Researcher: The target is an aminopeptidase sequence, possibly a single domain, from unclassified Betaproteobacteria: MLRVDDYPVLRSLLWTGRRREFLPAEEAFKAYERHWRFVSPAQLRSDELALVERLKRRFGKGLLNA

The starting antibody Fv, numbered sequentially along each chain, is: VH: QVQLQESGPGLVKPSETLSLTCTVSGGSLTNEKYFWGWIRQPPGKGLEWIGSINAYEVTYYNPSLKSRVTISVDTSKNQFSLKMNSMTAADTAVYYCARIDGLIPHGGRLTLVLAFGYWGQGTLVTVSS VL: QSALTQPPSVSGAPGQRVAISCTGSSAKGVVYLGFHWYQQLPRTAPKLLIYGNDLRASGVPDRFSGSQSGTSASLVITGLQPEDEADYFCQSLLVNLDALVFGTGTKVTVL

Computed backbone of the complex, before any changes:
């Protein structure tokens, strides 16, 4: 489970839903994957970029299919 | 076809509270794909987002206005509303309500796109003694 | 605070190409999530023109196109027509503030 408020981009991807404090890691990976084309990776905070890299390894075999 | 119509007073005294209502026809405030928002435009100037509300009544506000803004829904009338406290001459503007198309299809998936797809005609609110 | 800056005006003759920039902050950690464009004819509400950086709204001619590079976006109008004389605004989600932000606006004049 990931704390949503720790990751600004992830938090913004949840605007259409109920407020959520926590999100399962696979759900987070799919949210980043669907929206990655809108994101400039050079602009991400290092901790959020590190999260995305971990999620890619765990759920995407090192890839994002954006 | 969704249509939005602003209603409320055109004249507000300084320090008083603005109350505007947007009546939505041809669509439902409970559809989770959409947000409902307020935007303003001072005469001859640019656009400023005030805030929005989603189908679960979660609100998002412009940080510079947040302390004096409340957005709410009345689902029985299919209306959403804006209250803005402590009005000053700087708040004189055309006020628009709009639908934000929050989720659109892209590549076989629903993608978050927060764009204002449909706008009301706008209502001028003047703050004057 | 992290406003989207646009040139105040651009102009072109009928048939020419004009481009409108929308410049966000390049400071580290500042993130814009998708760019959208609106046309506002005199005394009317804005209309959505481009969404998701490069997708045209229904009924928008293909002479309008959009793109994103980093924290900036561009709207290009080719084959400029007299009816394109309007104000144009970009808009994005500024992730850092959890806020929707509009650009400063550009008046397009057709000569």
């Amino acid at each position: 489970m990931l704390r949503v408020d720790d990751y600004p981009v992830l938090r913004s991807l949840l605007w259409t839903g109920r407020r959520r404090e926590f999100l399962p890691a696979e759900e987070a990976f799919k949210a980043y994957e669907r929206h990655w084309r809108f994101v400039s990776p050079a602009q991400l905070r290092s901790d959020e970029l590190a999260l995305v890299e971990r999620l890619k390894r765990r759920f995407g075999k090192g890839l994002l299919n954006a | 076809q969704v249509q939005l119509q602003e209603s409320g007073p055109g004249l507000v005294k300084p320090s008083e509270t603005l109350s505007l209502t947007c009546t939505v026809s041809g669509g439902s405030l409970t559809n989770e794909k959409y947000f409902w928002g307020w935007i303003r435009q001072p005469p001859g100037k640019g656009l400023e987002w005030i805030g929005s509300i989603n189908a679960y009544e979660v609100t998002y506000y412009n940080p510079s206005l947040k302390s004096r803004v409340t957005i709410s829904v009345d689902t029985s009338k299919n209306q959403f509303s804006l209250k803005m406290n402590s009005m000053t001459a700087a708040d004189t503007a055309v006020y628009y309500c709009a639908r934000i198309d929050g989720l659109i299809p892209h590549g076989g998936r629903l993608t978050l796109v927060l764009a204002f797809g449909y706008w009301g005609q706008g209502t001028l609110v003047t703050v004057s003694s | 605070q992290s406003a989207l800056t646009q040139p105040p005006s651009v102009s072109g003759a009928p048939g020419q190409r004009v481009a409108i920039s929308c410049t966000g902050s390049s400071a580290k950690g500042v993130v814009y999530l998708g760019f959208h464009w609106y046309q506002q004819l005199p005394r009317t509400a804005p209309k959505l023109l481009i969404y998701g950086n490069d997708l045209r709204a229904s009924g928008v001619p293909d002479r309008f196109s959009g793109s994103q590079s980093g924290t900036s976006a561009s709207l290009v109008i080719t084959g400029l027509q007299p009816e394109d004389e309007a104000d144009y605004f970009c808009q994005s989600l500024l992730v850092n503030l959890d806020a929707l932000v509009f650009g400063t606006g550009t008046k397009v004049t057709v000569l």

Where do they meet?

Modeller: Both chains surround the target's loop residue W15. CDR-H2 follows that loop to R19, CDR-H3 lies against helical E33 to F38, CDR-L3 meets helical P8 to S12, and CDR-L1 reaches Q43. Residues without a chain label are the target's. All structures and outcomes here are computed predictions, not measurements.

Researcher: What do heavy-chain Y56F and L110T with light-chain L33S do?

Modeller: The tyrosine rests on T16, G17 and R18, the heavy-chain leucine's backbone hydrogen-bonds to R34, and the light-chain leucine contacts F38. The variant is predicted to be harmful. Phenylalanine keeps its contacts while threonine and serine only graze the target, so losing the leucines may be responsible.

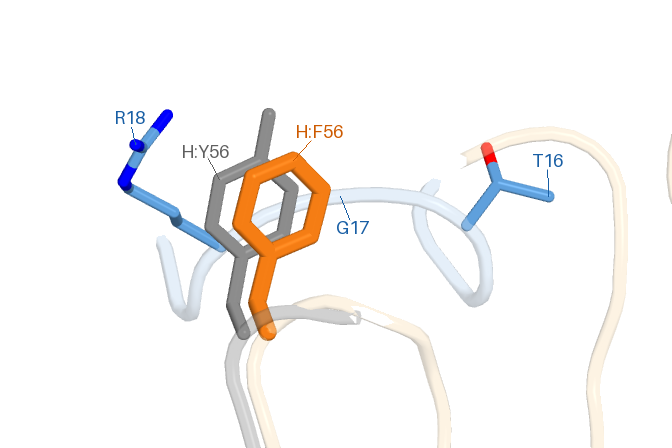
Heavy-chain Y56F beside T16, G17 and R18, with the old side chain gray, the new orange and target residues blue. These views use one predicted model apiece and draw its polar contacts as dashes; only those that persist from model to model count as bonds in the text.

Researcher: And light-chain N96L?

Modeller: The asparagine only brushes R11. This swap is predicted to be harmless. Leucine is equally peripheral, and as with any tie, the swap is not kept.

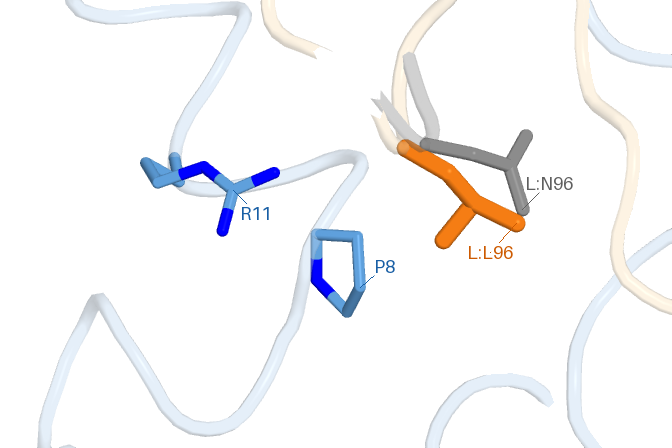
Light-chain N96L near P8 and R11.

Researcher: What about light-chain V30L, L93I and D98A?

Modeller: The valine's backbone bonds to Q43, the leucine contacts W15, and the aspartate salt-bridges R11 and hydrogen-bonds to W15. Together the swaps are predicted to be harmful. The Q43 bond survives, but alanine loses the polar links, and isoleucine and heavy-chain W49 loosen from W15, probably weakening its pocket.

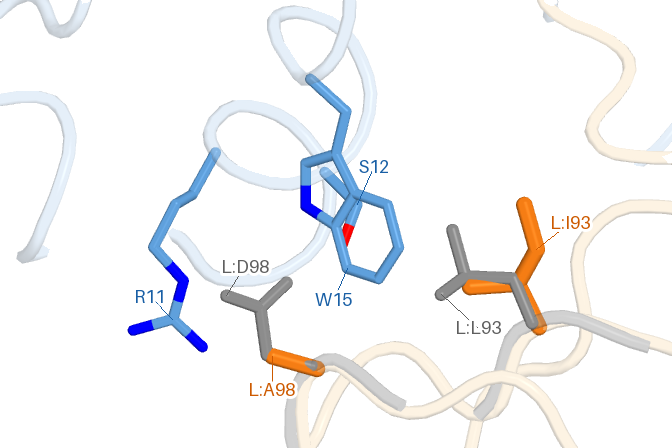
Light-chain D98A and L93I with R11, S12 and W15.

Researcher: Heavy-chain G102E and R109K?

Modeller: The glycine skims T16; the arginine pairs with E33, contacts R34 and bonds to N65's backbone. The predicted effect is neutral. Lysine merely grazes N65, while glutamate replaces heavy-chain L103 against T16, perhaps compensating.

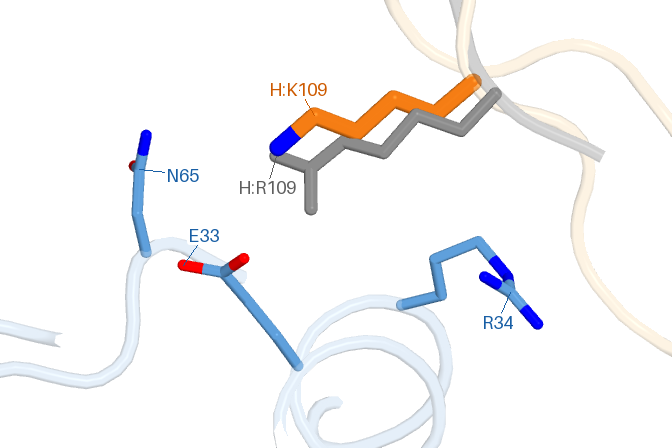
Heavy-chain R109K with E33, R34 and N65.

Researcher: How does heavy-chain L114W fare with light-chain V95Y and A99F?

Modeller: The leucine contacts W15, which the alanine brushes; the valine sits against P8 and V9, its backbone bonded to R11. This is predicted to be very harmful. No reliable binding arrangement emerges, so crowding by the aromatic rings is only a guess.

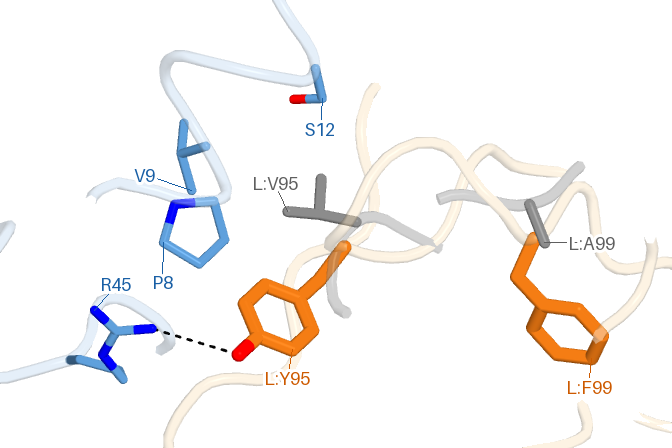
Light-chain V95Y and A99F with P8, V9, S12 and R45.

Researcher: And light-chain V95T alone?

Modeller: Replacing that same valine beside P8 and V9 is predicted to be helpful, giving the best design so far. Threonine contacts V9 and S12 and retains the R11 bond, while light-chain L33 gains L13 and light-chain L93 gains S12. A valine-sized side chain with a hydroxyl may suit this partly polar spot.

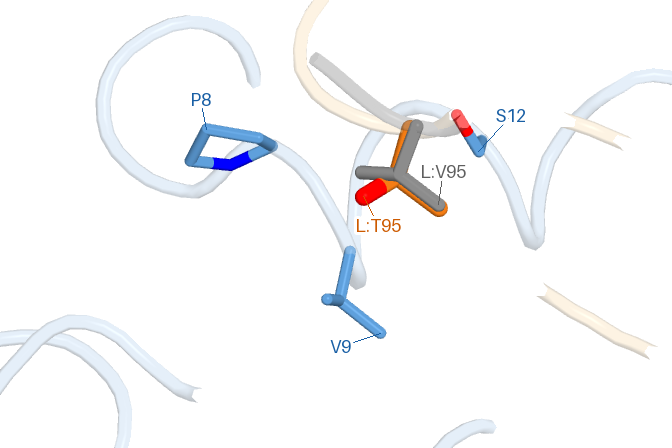
Light-chain V95T against P8, V9 and S12.

Researcher: What of light-chain A27Q and T95I?

Modeller: The alanine skims Q43, and the threonine meets V9, R11 and S12. The pair is predicted to be strongly harmful. Glutamine stays marginal; isoleucine contacts P8, V9 and S12 but loses the R11 backbone bond, and R37 contacts also weaken. Extra bulk may displace the binder.

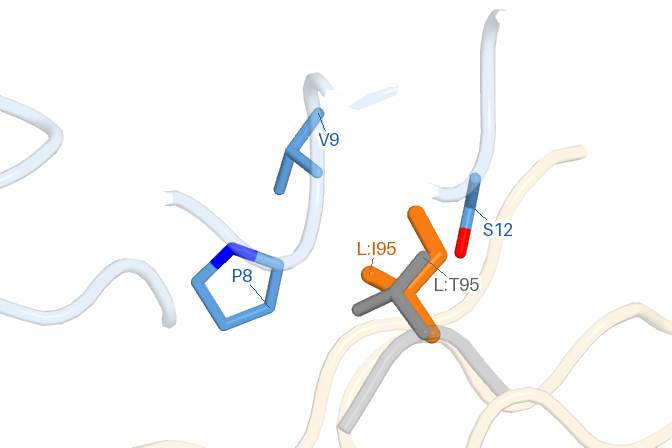
Light-chain T95I beside P8, V9 and S12.

Researcher: Heavy-chain Y56Q and L112H with light-chain L93N?

Modeller: The tyrosine covers T16 to R18, the heavy-chain leucine L13 and H35, and the light-chain leucine S12 and W15. These swaps are predicted to be very harmful. Glutamine keeps only G17, histidine trades L13 for W15, and asparagine hardly reaches its partners. Polar replacements probably disrupt the hydrophobic packing around W15.

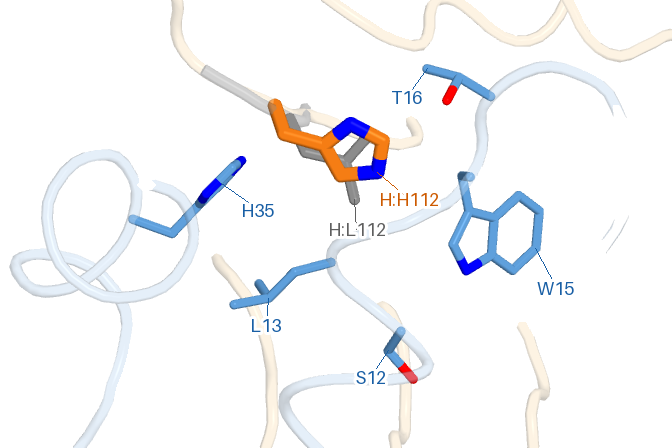
Heavy-chain L112H among L13, W15 and H35.

Researcher: And heavy-chain Y56W with light-chain L97R?

Modeller: The tyrosine lies along T16 to R18; the leucine brushes R11. The variant is predicted to be harmless. Tryptophan covers the same stretch and arginine finds no lasting partner, so little seems to change.

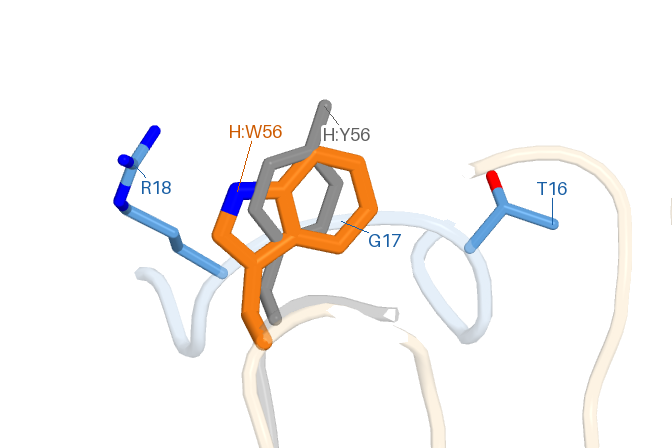
Heavy-chain Y56W along T16, G17 and R18.

Researcher: What happens with heavy-chain E32R and T111F?

Modeller: The glutamate grazes T16, and the threonine contacts H35 and F38. The prediction is essentially unchanged. Arginine stays peripheral; phenylalanine adds R34 and R37, but heavy-chain H106 loses R37, suggesting an even trade.

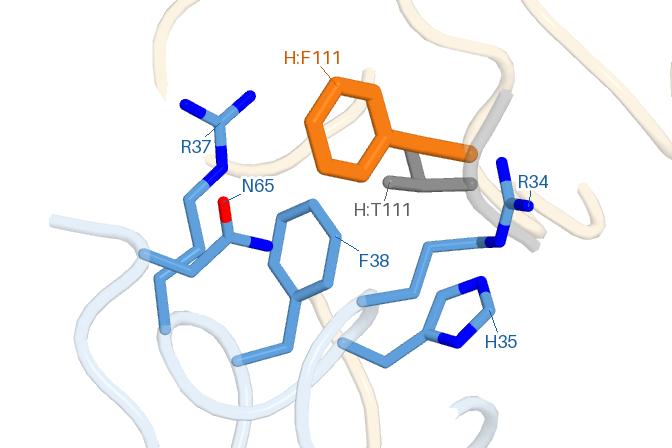
Heavy-chain T111F with R34, H35, R37 and F38.

Researcher: Light-chain V30K and T95L?

Modeller: The valine now only skims Q43; the threonine contacts V9 and S12 and bonds to R11. A strongly harmful effect is predicted. Lysine remains marginal, leucine's backbone bonds to S12 instead, and heavy-chain T59 loses R19. Again, bulk at light-chain 95 may shift the fit.

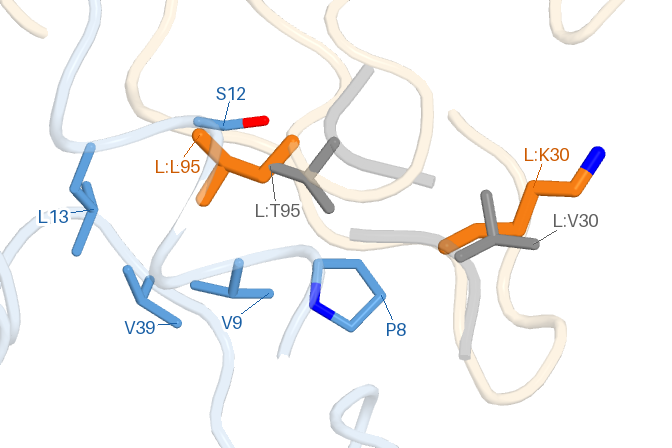
Light-chain T95L and V30K near V9, S12 and V39.

Researcher: How about heavy-chain F35L and A115S with light-chain T95V?

Modeller: The phenylalanine touches W15 and T16, the alanine nothing consistently, and the threonine V9, R11 and S12. This is predicted to be harmless. Leucine keeps W15, serine stays unengaged, and valine regains P8. Renewed CDR-L1 bonds to A42 and Q43 may offset losing threonine.

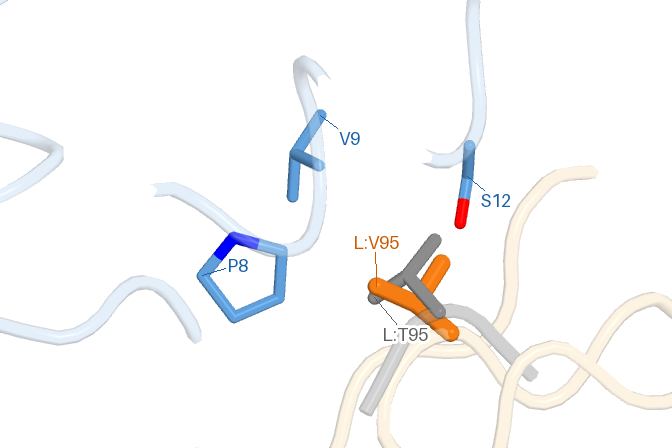
Light-chain T95V with P8, V9 and S12.

Researcher: And light-chain S26T and D98L?

Modeller: The serine brushes Q43; the aspartate salt-bridges R11 and hydrogen-bonds to S12 and W15. These too are predicted to be harmless. Threonine stays peripheral, while leucine lies against R11, S12 and W15. Its packing may replace the polar links in a way alanine's cannot.

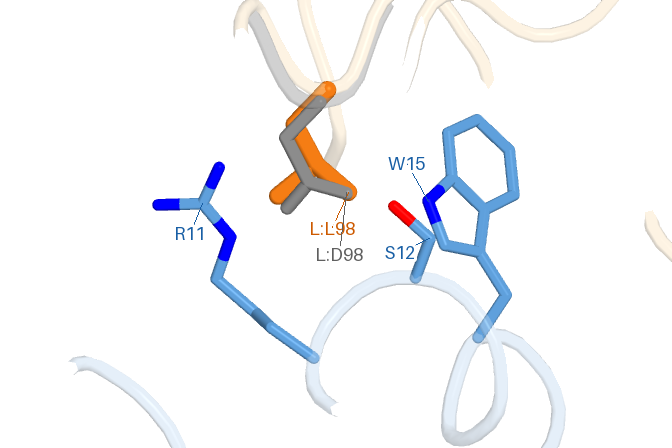
Light-chain D98L beside R11, S12 and W15.

Researcher: Heavy-chain H106I and L110D?

Modeller: The histidine rests against R37 and hydrogen-bonds to it; the leucine now just grazes R34. The pair is predicted to be helpful and joins the best design so far. Isoleucine keeps the R37 packing and aspartate's backbone bonds to R34, though light-chain D54 loses its R37 salt bridge. Negative charge may suit this arginine-rich helix, but neither swap is isolated.

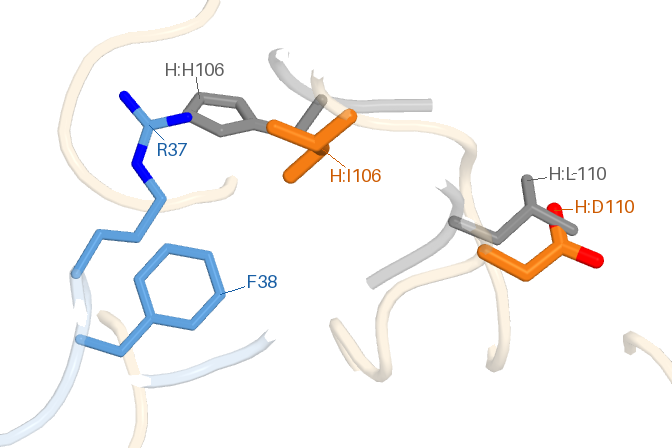
Heavy-chain H106I and L110D near R37 and F38.

Researcher: What about heavy-chain K33D and R109K with light-chain N96L?

Modeller: The original lysine has no stable partner, the arginine contacts R34, and the asparagine skims P8 and R11. The variant is predicted to be neutral. Aspartate stays unengaged, the new lysine keeps R34 and bonds to N65, and leucine's backbone bonds to R11. The contacts don't explain why nothing improves.

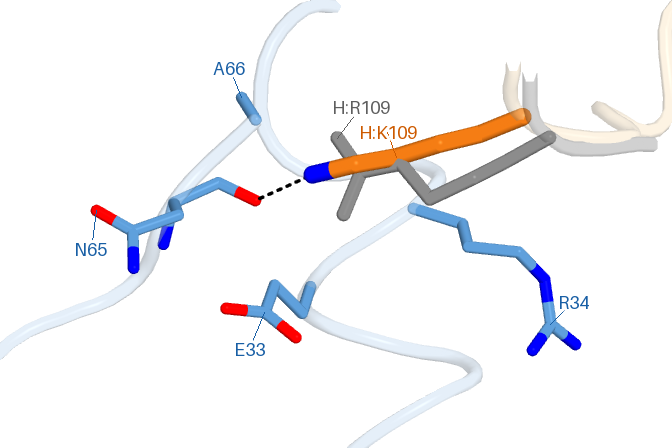
Heavy-chain R109K near E33, R34 and N65.

Researcher: And heavy-chain R109K and T111S?

Modeller: The arginine meets R34, the threonine H35 and F38. Shortening both is predicted to be harmless. Both replacements make only glancing contact, but light-chain gains at V39 and P8 may compensate.

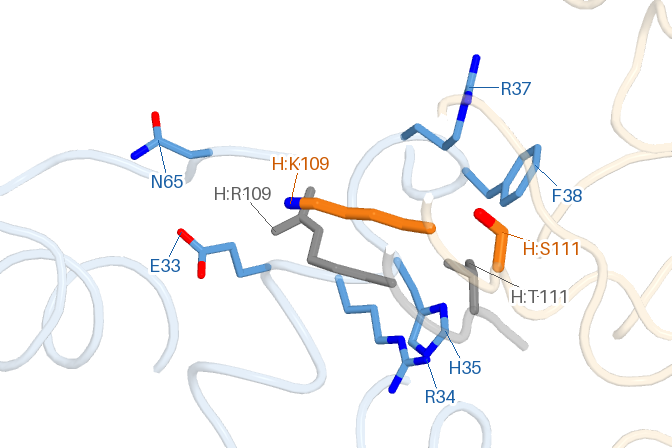
Heavy-chain R109K and T111S with R34, H35, F38 and N65.

Researcher: Heavy-chain Y56Q with light-chain L94D and N96D?

Modeller: The tyrosine contacts G17 and R18, the leucine has no lasting partner, and the asparagine brushes P8 and R11. This variant is predicted to be helpful and is kept. Glutamine retains the tyrosine's contacts, light-chain D96's backbone bonds to R11, and heavy-chain Y60 bonds to W15's backbone. Leucine at light-chain 96 can make that R11 bond without benefit, so added negative charge may matter more, though no swap can be credited alone.

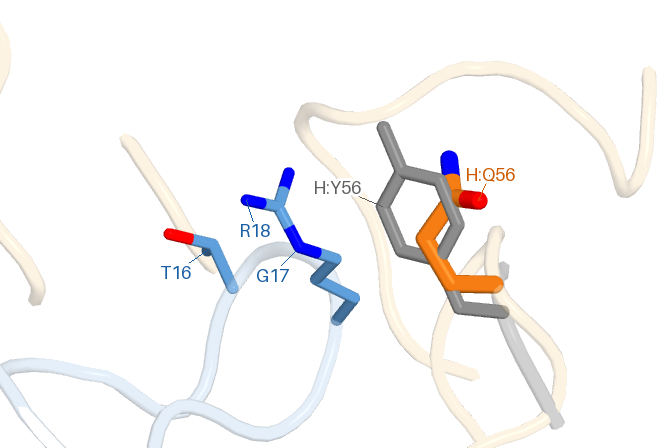
Heavy-chain Y56Q beside T16, G17 and R18.

Researcher: Which design is best overall?

Modeller: The one carrying heavy-chain Y56Q, H106I and L110D with light-chain L94D, V95T and N96D, predicted to be far better than the start: VH: QVQLQESGPGLVKPSETLSLTCTVSGGSLTNEKYFWGWIRQPPGKGLEWIGSINAQEVTYYNPSLKSRVTISVDTSKNQFSLKMNSMTAADTAVYYCARIDGLIPIGGRDTLVLAFGYWGQGTLVTVSS VL: QSALTQPPSVSGAPGQRVAISCTGSSAKGVVYLGFHWYQQLPRTAPKLLIYGNDLRASGVPDRFSGSQSGTSASLVITGLQPEDEADYFCQSLDTDLDALVFGTGTKVTVL

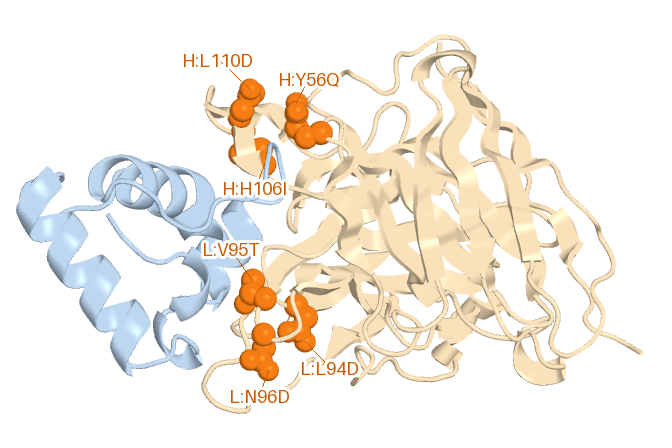
The whole final complex, with the target pale blue, the binder pale orange and changed side chains as orange spheres.

Researcher: What does this target want from a binder?

Modeller: The predictions favor a hydrophobic enclosure for W15, built from heavy-chain F35, W49, Y60, L112 and L114 and light-chain L93 and L100, with aspartate or leucine at light-chain 98. Around it, heavy-chain N54 hydrogen-bonds to the target's loop, and the CDR-L1 backbone holds Q43.

They favor a small side chain at light-chain 95, preferably threonine, against V9 and S12. Aspartates at heavy-chain 110 and light-chain 94 and 96 plausibly complement the arginine-rich site, and isoleucine at heavy-chain 106 fits against R37, though all are supported only in combination. Heavy-chain 56, 109 and 111 tolerate some variety.

They disfavor variants that enlarge light-chain 95, put polar residues at heavy-chain 112 and light-chain 93, or remove the polar links of light-chain 98 without supplying packing in their place.